The target is a DUF2577 domain-containing protein from Brevibacillus.

Target sequence: MAVKIEPTLWAYIRDRISAKISNAIVTVNGVKQMIPIVETKHVTGEQRNSIQVYAYLDEANAVGTITEAYLADIEGVALMTSDIQITSAGTGVLLLFEITFKVEVRT

Starting minibinder: MTGEELADAIEEAAFTAKLKPSDEPGKIGFSWEKRIPLEGDGDVEVTVKLYAFFADEIPDNDPKKREAKAVVREVRRRLQ

In silico complex, binder last:
Amino acid sequence: MAVKIEPTLWAYIRDRISAKISNAIVTVNGVKQMIPIVETKHVTGEQRNSIQVYAYLDEANAVGTITEAYLADIEGVALMTSDIQITSAGTGVLLLFEITFKVEVRT
Amino acid sequence: MTGEELADAIEEAAFTAKLKPSDEPGKIGFSWEKRIPLEGDGDVEVTVKLYAFFADEIPDNDPKKREAKAVVREVRRRLQ
Repeated sequence: MAVKIEPTLWAYIRDRISAKISNAIVTVNGVKQMIPIVETKHVTGEQRNSIQVYAYLDEANAVGTITEAYLADIEGVALMTSDIQITSAGTGVLLLFEITFKVEVRT
Repeated sequence: MTGEELADAIEEAAFTAKLKPSDEPGKIGFSWEKRIPLEGDGDVEVTVKLYAFFADEIPDNDPKKREAKAVVREVRRRLQ
């Protein structure tokens, strides 16, 4: 039995989630900083939808080890947690947060 | 399950993600997943992934990397 979710419901969900995402927060060499979201894109489909949120850590701020990167709301409250390790030599780092929701058959 | 309840569940799943490093060498990816049961025999799988691209080193070998490269070009044009 195929599960069908209406396109208007998918659109509502994408829009609702996207509306809460305001900034990215990164920790570089133990120093937390807020960086702006440079682009949000939607990938739409009948069974698979994605929200692609891009944030850019520019060359001046990208030297070192990134130990944390997550999305935050308008008040700076974390929308997720992370425990990551990425070392950058300062060429700029583009971060892509991709939230995907996909219908699957259970079994 | 109402459409609003599904929206609440998907949002909660996305916004409780705990991103952890990939254990594969050379891959830049961090992920988290949760499943939301639907009536019948289907689920909604919610996945959150983080990709990190070094701006001058993005290869051009799949659609996601091509898109990332284009985003870097546009961002640099706007900010510089």

All structures and binding outcomes here are computed predictions, not measurements.

The first candidate carries D8E, E11G and P21R. The predicted change in binding is essentially none. In the binder's first helix, E8 keeps the salt bridge to target R16, while G11 gives up those to target R16 and K20. Loop residue R21 only grazes target D83, against which proline rested. The salt bridges of E11 appear dispensable in this combination.

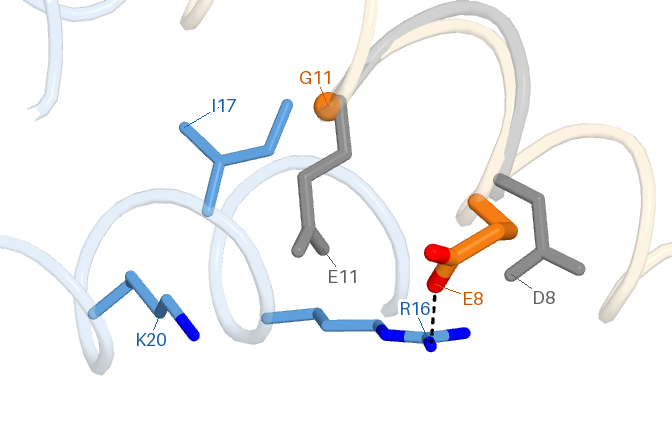
E11G and D8E beside target R16, I17 and K20, with old side chains gray, new ones orange and target residues blue. These views use one predicted model apiece and draw its polar contacts as dashes; the description keeps to bonds found in a majority of the models.

The F15W, P21N, R35H form of the binder is predicted to grip about as tightly as the parent sequence, the best design so far. The larger ring at helix position 15 leaves target K20 and reaches M80 and I99. N21 hydrogen-bonds to the backbone of target Q85, but H35 loses the salt bridge to target E104. Gains and losses may cancel.

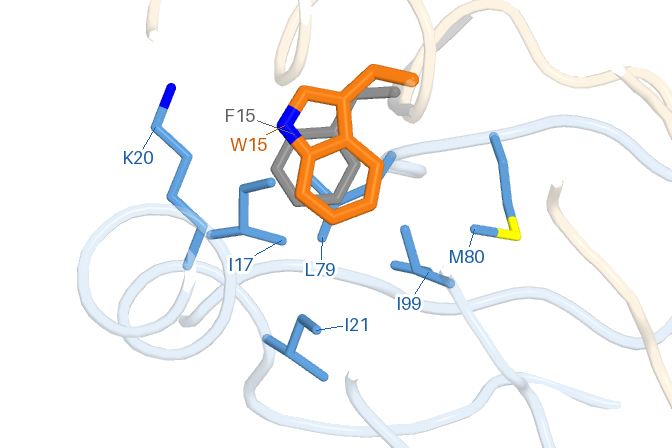
F15W with target I17, K20, I21, L79, M80 and I99.

The predicted consequence of A14E, A52I and D56S is greatly weakened binding. Helix position 14 lies against target I99, so glutamate puts a charge on a hydrophobic surface, a plausible cost. On the binder's second strand, I52 adds packing with target I84, I86 and L95, while S56 stays against target T91. Binder L6 and A7 also lose hydrophobic contacts.

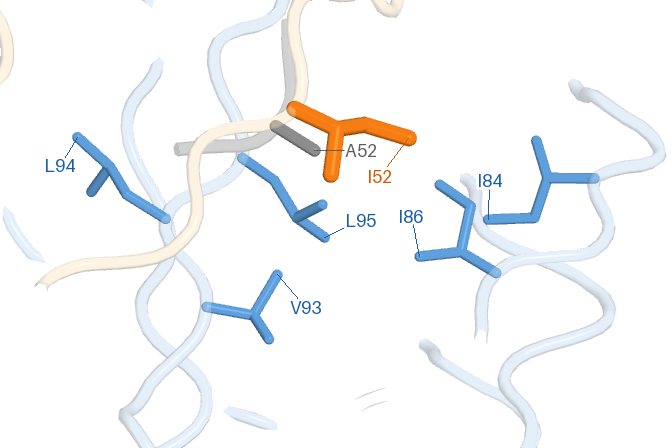
A52I with target I84, I86, V93, L94 and L95.

For E4F, G42Y and D56H, computed binding shows no real change. F4 still touches target Y12 but cannot keep the hydrogen bond to it or the salt bridge to target R16. Y42, at the start of the second strand, spreads over target A2, V3, V103 and V105, and H56 hydrogen-bonds to target T91. The added contacts bring no net benefit.

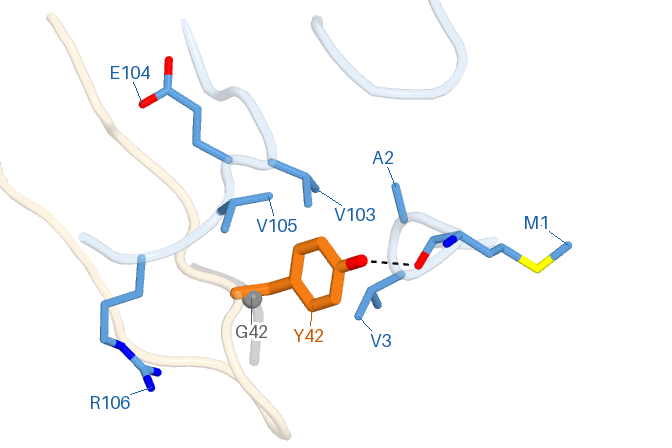
G42Y with target M1, A2, V3 and V103 through R106.

With K18N, V48G and A68K, the binder is expected to hold the target less tightly. N18 gains a hydrogen bond to target T81, and K68 meets target L94. Glycine, however, removes the second strand's packing against target M80 and I99. It also favors strands less than valine does, making V48G the likeliest cause.

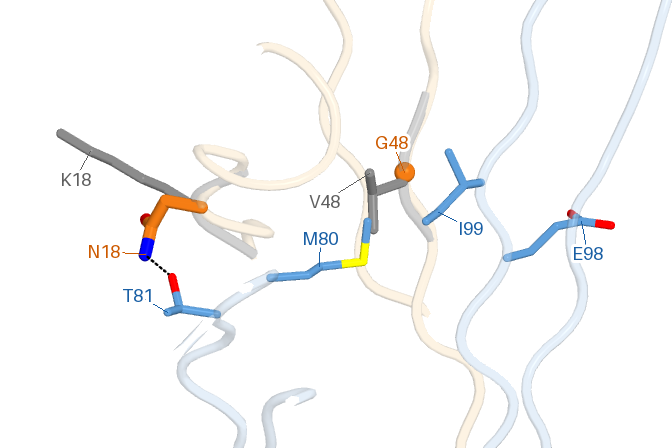
V48G and K18N with target M80, T81, E98 and I99.

L50M, F54E and K64Q together preserve predicted binding. On the second strand, M50 keeps target F97 but loses L95. E54 trades the ring's packing on target I86 and V93 for hydrogen bonds to S88, T91 and the A89 backbone, which may compensate. In the second helix, Q64 loses the salt bridge to target E98.

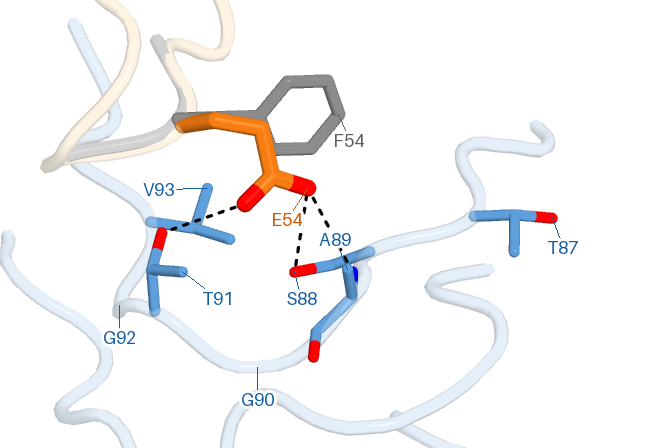
F54E beside target T87 through V93.

The modelled effect of K20E, D43N and L50A on binding is negligible. Binder loop position 20 hardly reaches the target to begin with. N43 replaces a salt bridge to target R106 with a hydrogen bond and keeps its backbone pairing with target E104. Even alanine at 50 still touches target F97, so a large side chain seems unnecessary there.

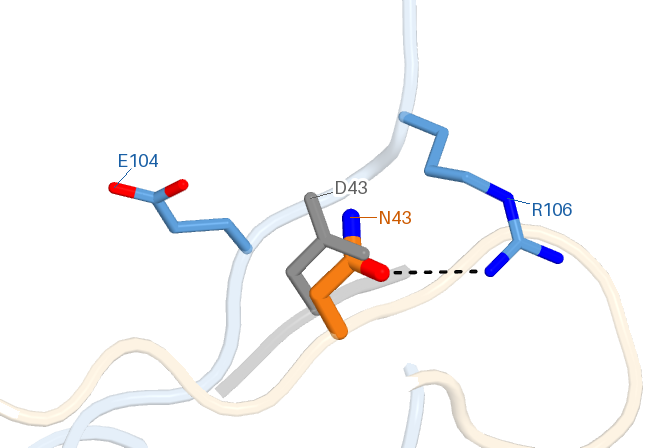
D43N with target E104 and R106.

The L6N, E11F, A55V candidate is predicted to grip far less tightly. Polar N6 loses leucine's packing on target I5 and I13, and neighboring binder E4 loses its hold on target Y12 and R16. F11 keeps packing but forms no salt bridges, while loop residue V55 retains alanine's contacts with target Y56 and G92. Loosening at the start of the first helix is a reasonable explanation.

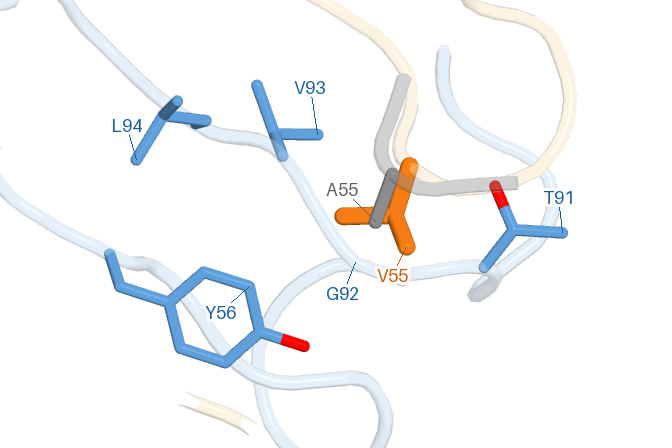
A55V with target Y56 and T91 through L94.

The expected result of K20E, D43N and F54M is preserved binding. E20 is again out of contact, and N43 again pairs with the backbone of target E104. M54 keeps target S88 and V93 while releasing I86 and T87, further evidence that this position does not require a ring.

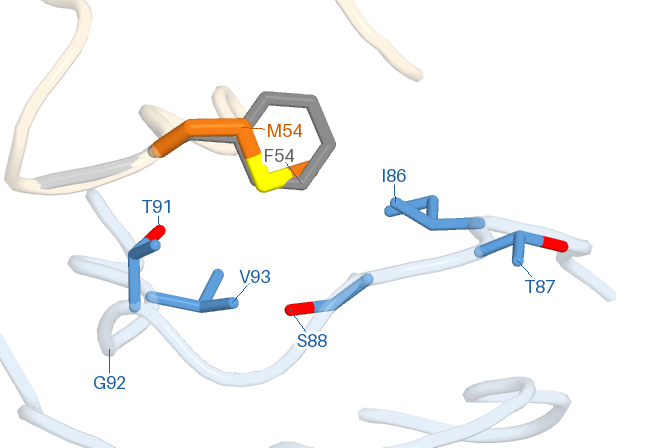
F54M with target I86, T87, S88 and T91 through V93.

For I10L, E45R and V72I, the predicted shift in binding is about nil. On the second strand, R45 turns a like-charge encounter with target E104 into a salt bridge, though it now sits near positive target K102. In the helices, L10 adds target W10 and I72 adds target Y56. Binder residues 38, 40 and 42 lose backbone hydrogen bonds to target R106, perhaps offsetting these gains.

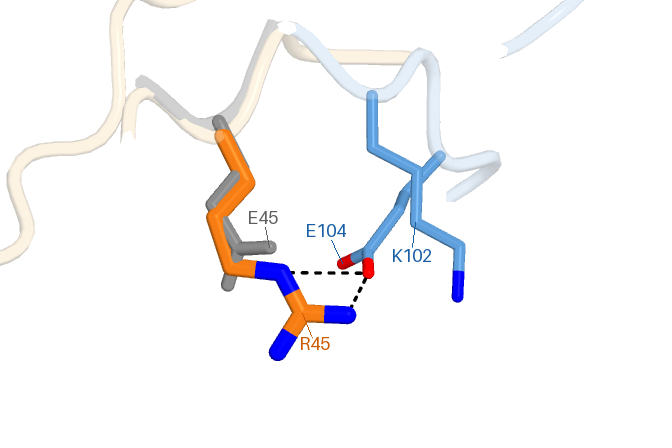
E45R with target K102 and E104.

The G29A, G42A, E45R form is predicted to grip more tightly, and it becomes the parent sequence with all three edits. R45 again bridges to target E104, but now the backbone hydrogen bonds to target R106 survive, which may explain the difference. A42 adds packing on target V3. A29 makes no steady target contact, although replacing glycine could stabilize the first strand. No edit can be credited alone.

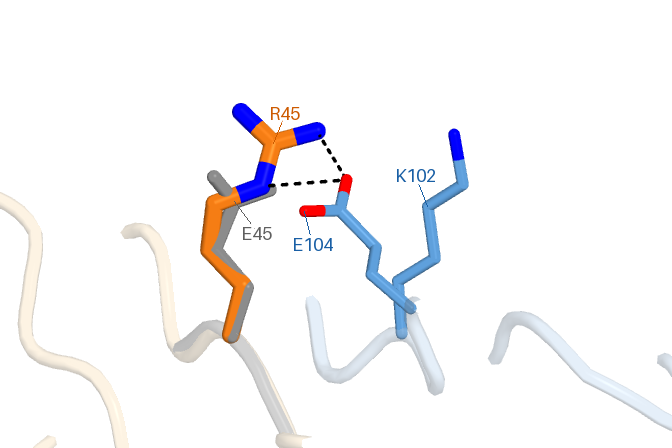
E45R alongside target K102 and E104.

Applied to this new parent sequence, E11K, A17V and A52R weaken predicted binding. K11 replaces salt bridges to target R16 and K20 with a positive charge close to R16, and such repulsion may cost more than the earlier removal of the side chain. R52 brings a charged residue against hydrophobic target I86 and L95, and binder F30 loses target I84 and I86. V17 keeps its backbone bond to target T81.

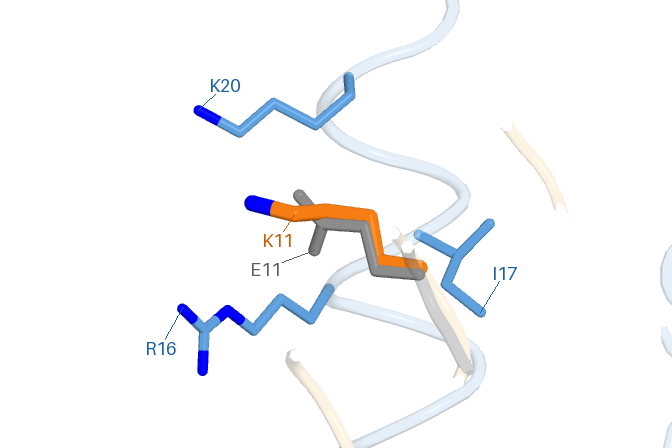
E11K with target R16, I17 and K20.

The computed change for A17T, L19R and R45A is a decrease in binding. Binder loop residues 17 and 19 both lose their backbone hydrogen bonds to target T81, and a new salt bridge from R19 to target E68 apparently does not compensate. A45 retains backbone pairing with target K102 but gives up the bridge to target E104. Binder F30 again leaves target I84 and I86.

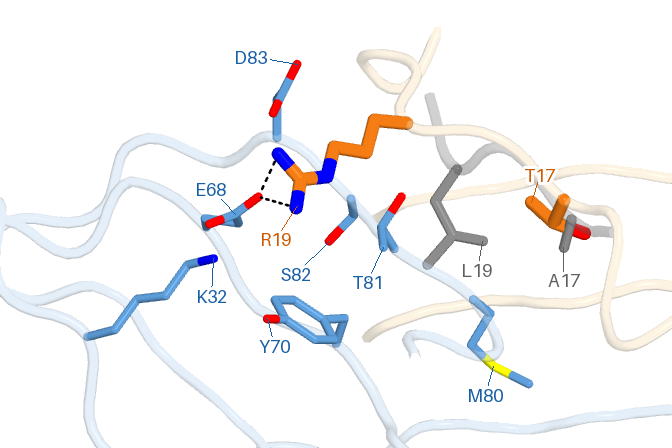
L19R and A17T near target E68 and M80 through D83, with the old binder laid onto the new pose.

A binder carrying F15W, F30V and R76S is predicted to hold on less tightly. W15 makes the same contacts as when it was tolerated earlier, so suspicion falls on the other edits. V30, on the first strand, no longer reaches target I84 and I86. S76, in the second helix, loses the salt bridge to target E59 and the hydrogen bond to the backbone of target T91.

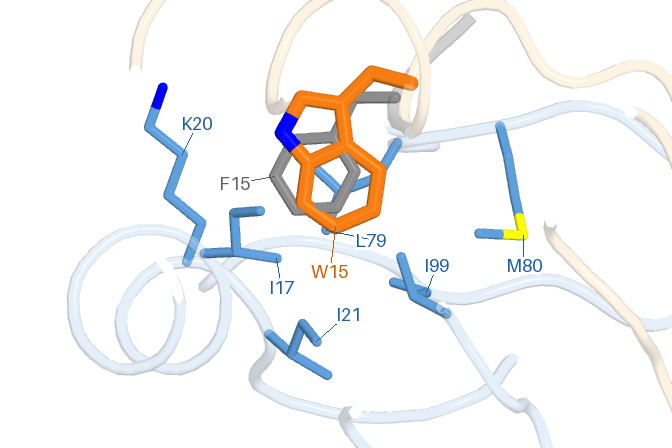
F15W among target I17, K20, I21, L79, M80 and I99.

The predicted consequence of G3P, D23E and K65N is strengthened binding, and all three pass into the parent sequence. P3 rests against target L9, which glycine only brushed, and proline can suit the first turn of a helix. Positions 23 and 65 make no steady target contact before or after, and binder L6 loses target I13. The contacts therefore explain the gain only in part.

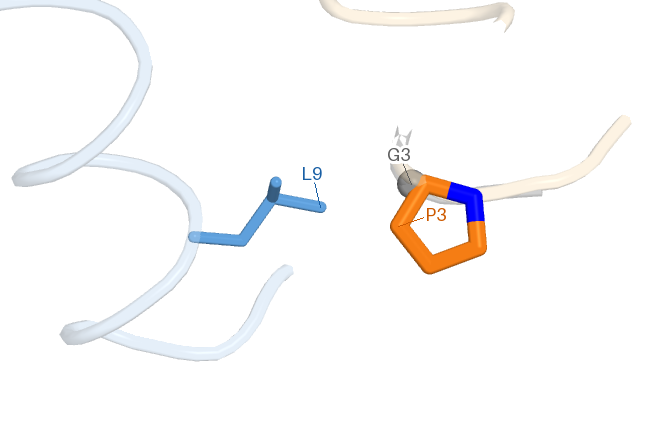
G3P with target L9.

For L6H, Y51K and F54M, the predicted change in binding is a large decrease. H6 loses the packing on target I5. On the second strand, K51 keeps its backbone pairing with target L96 but loses the ring's packing against it. M54 now rests only on target S88. Because F54M was tolerated before, positions 6 and 51 are the stronger suspects.

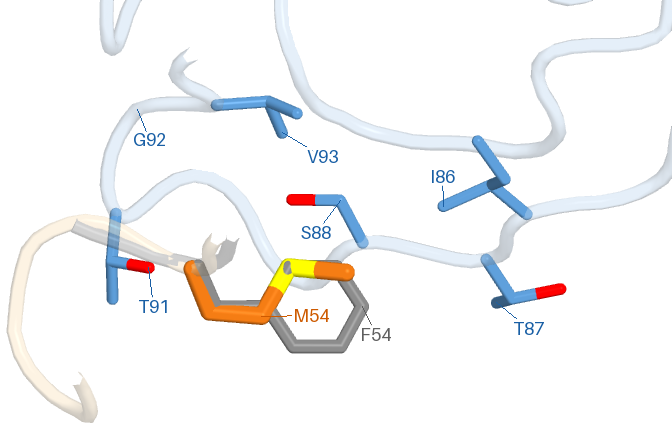
F54M beside target I86, T87, S88 and T91 through V93.

The best design overall carries G3P, D23E, G29A, G42A, E45R and K65N. Its interface is modelled with confidence, and it is predicted to bind far better than the starting design.

Final sequence: MTPEELADAIEEAAFTAKLKPSEEPGKIAFSWEKRIPLEGDADVRVTVKLYAFFADEIPDNDPKNREAKAVVREVRRRLQ

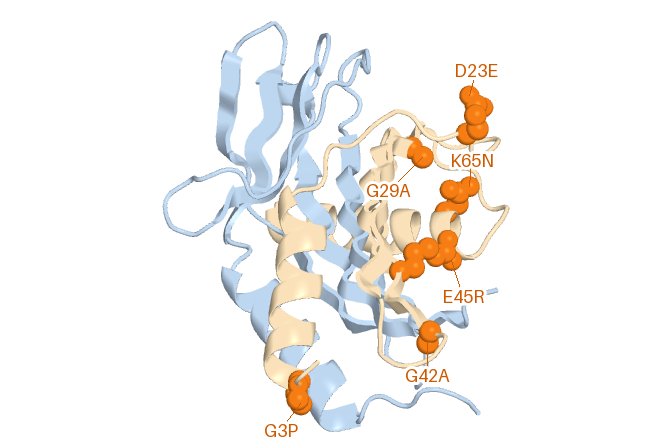
The final complex, with the target pale blue, the binder pale orange and side chains that differ from the start as orange spheres.

Against this target, the predictions favor a binder whose strand at positions 43 to 53 pairs with the backbone of target L94 to E104, with neighboring loops hydrogen-bonded to target T81 and R106. They favor hydrophobic side chains around that pairing: binder L6 on target I5, a small A14 and V48 on target I99, an aromatic residue at 15 on target I17 and I21, F30 on target I84 and I86, and Y51 on target L96. The improved candidates add small nonpolar contacts, P3 on target L9 and A42 on target V3.

The favored charges complement the target: acidic residues on the first helix facing target R16 and K20, R45 facing target E104, and R76 facing target E59. Binder positions 43, 50 and 54 are more forgiving.

The predictions disfavor a polar residue at binder position 6, a positive charge at 11, charges or added bulk at 14 and 52, shrinking 30, 48 or 76, and disturbing the loop at 17 to 19. Since every candidate combines edits, these preferences for individual positions remain inferences.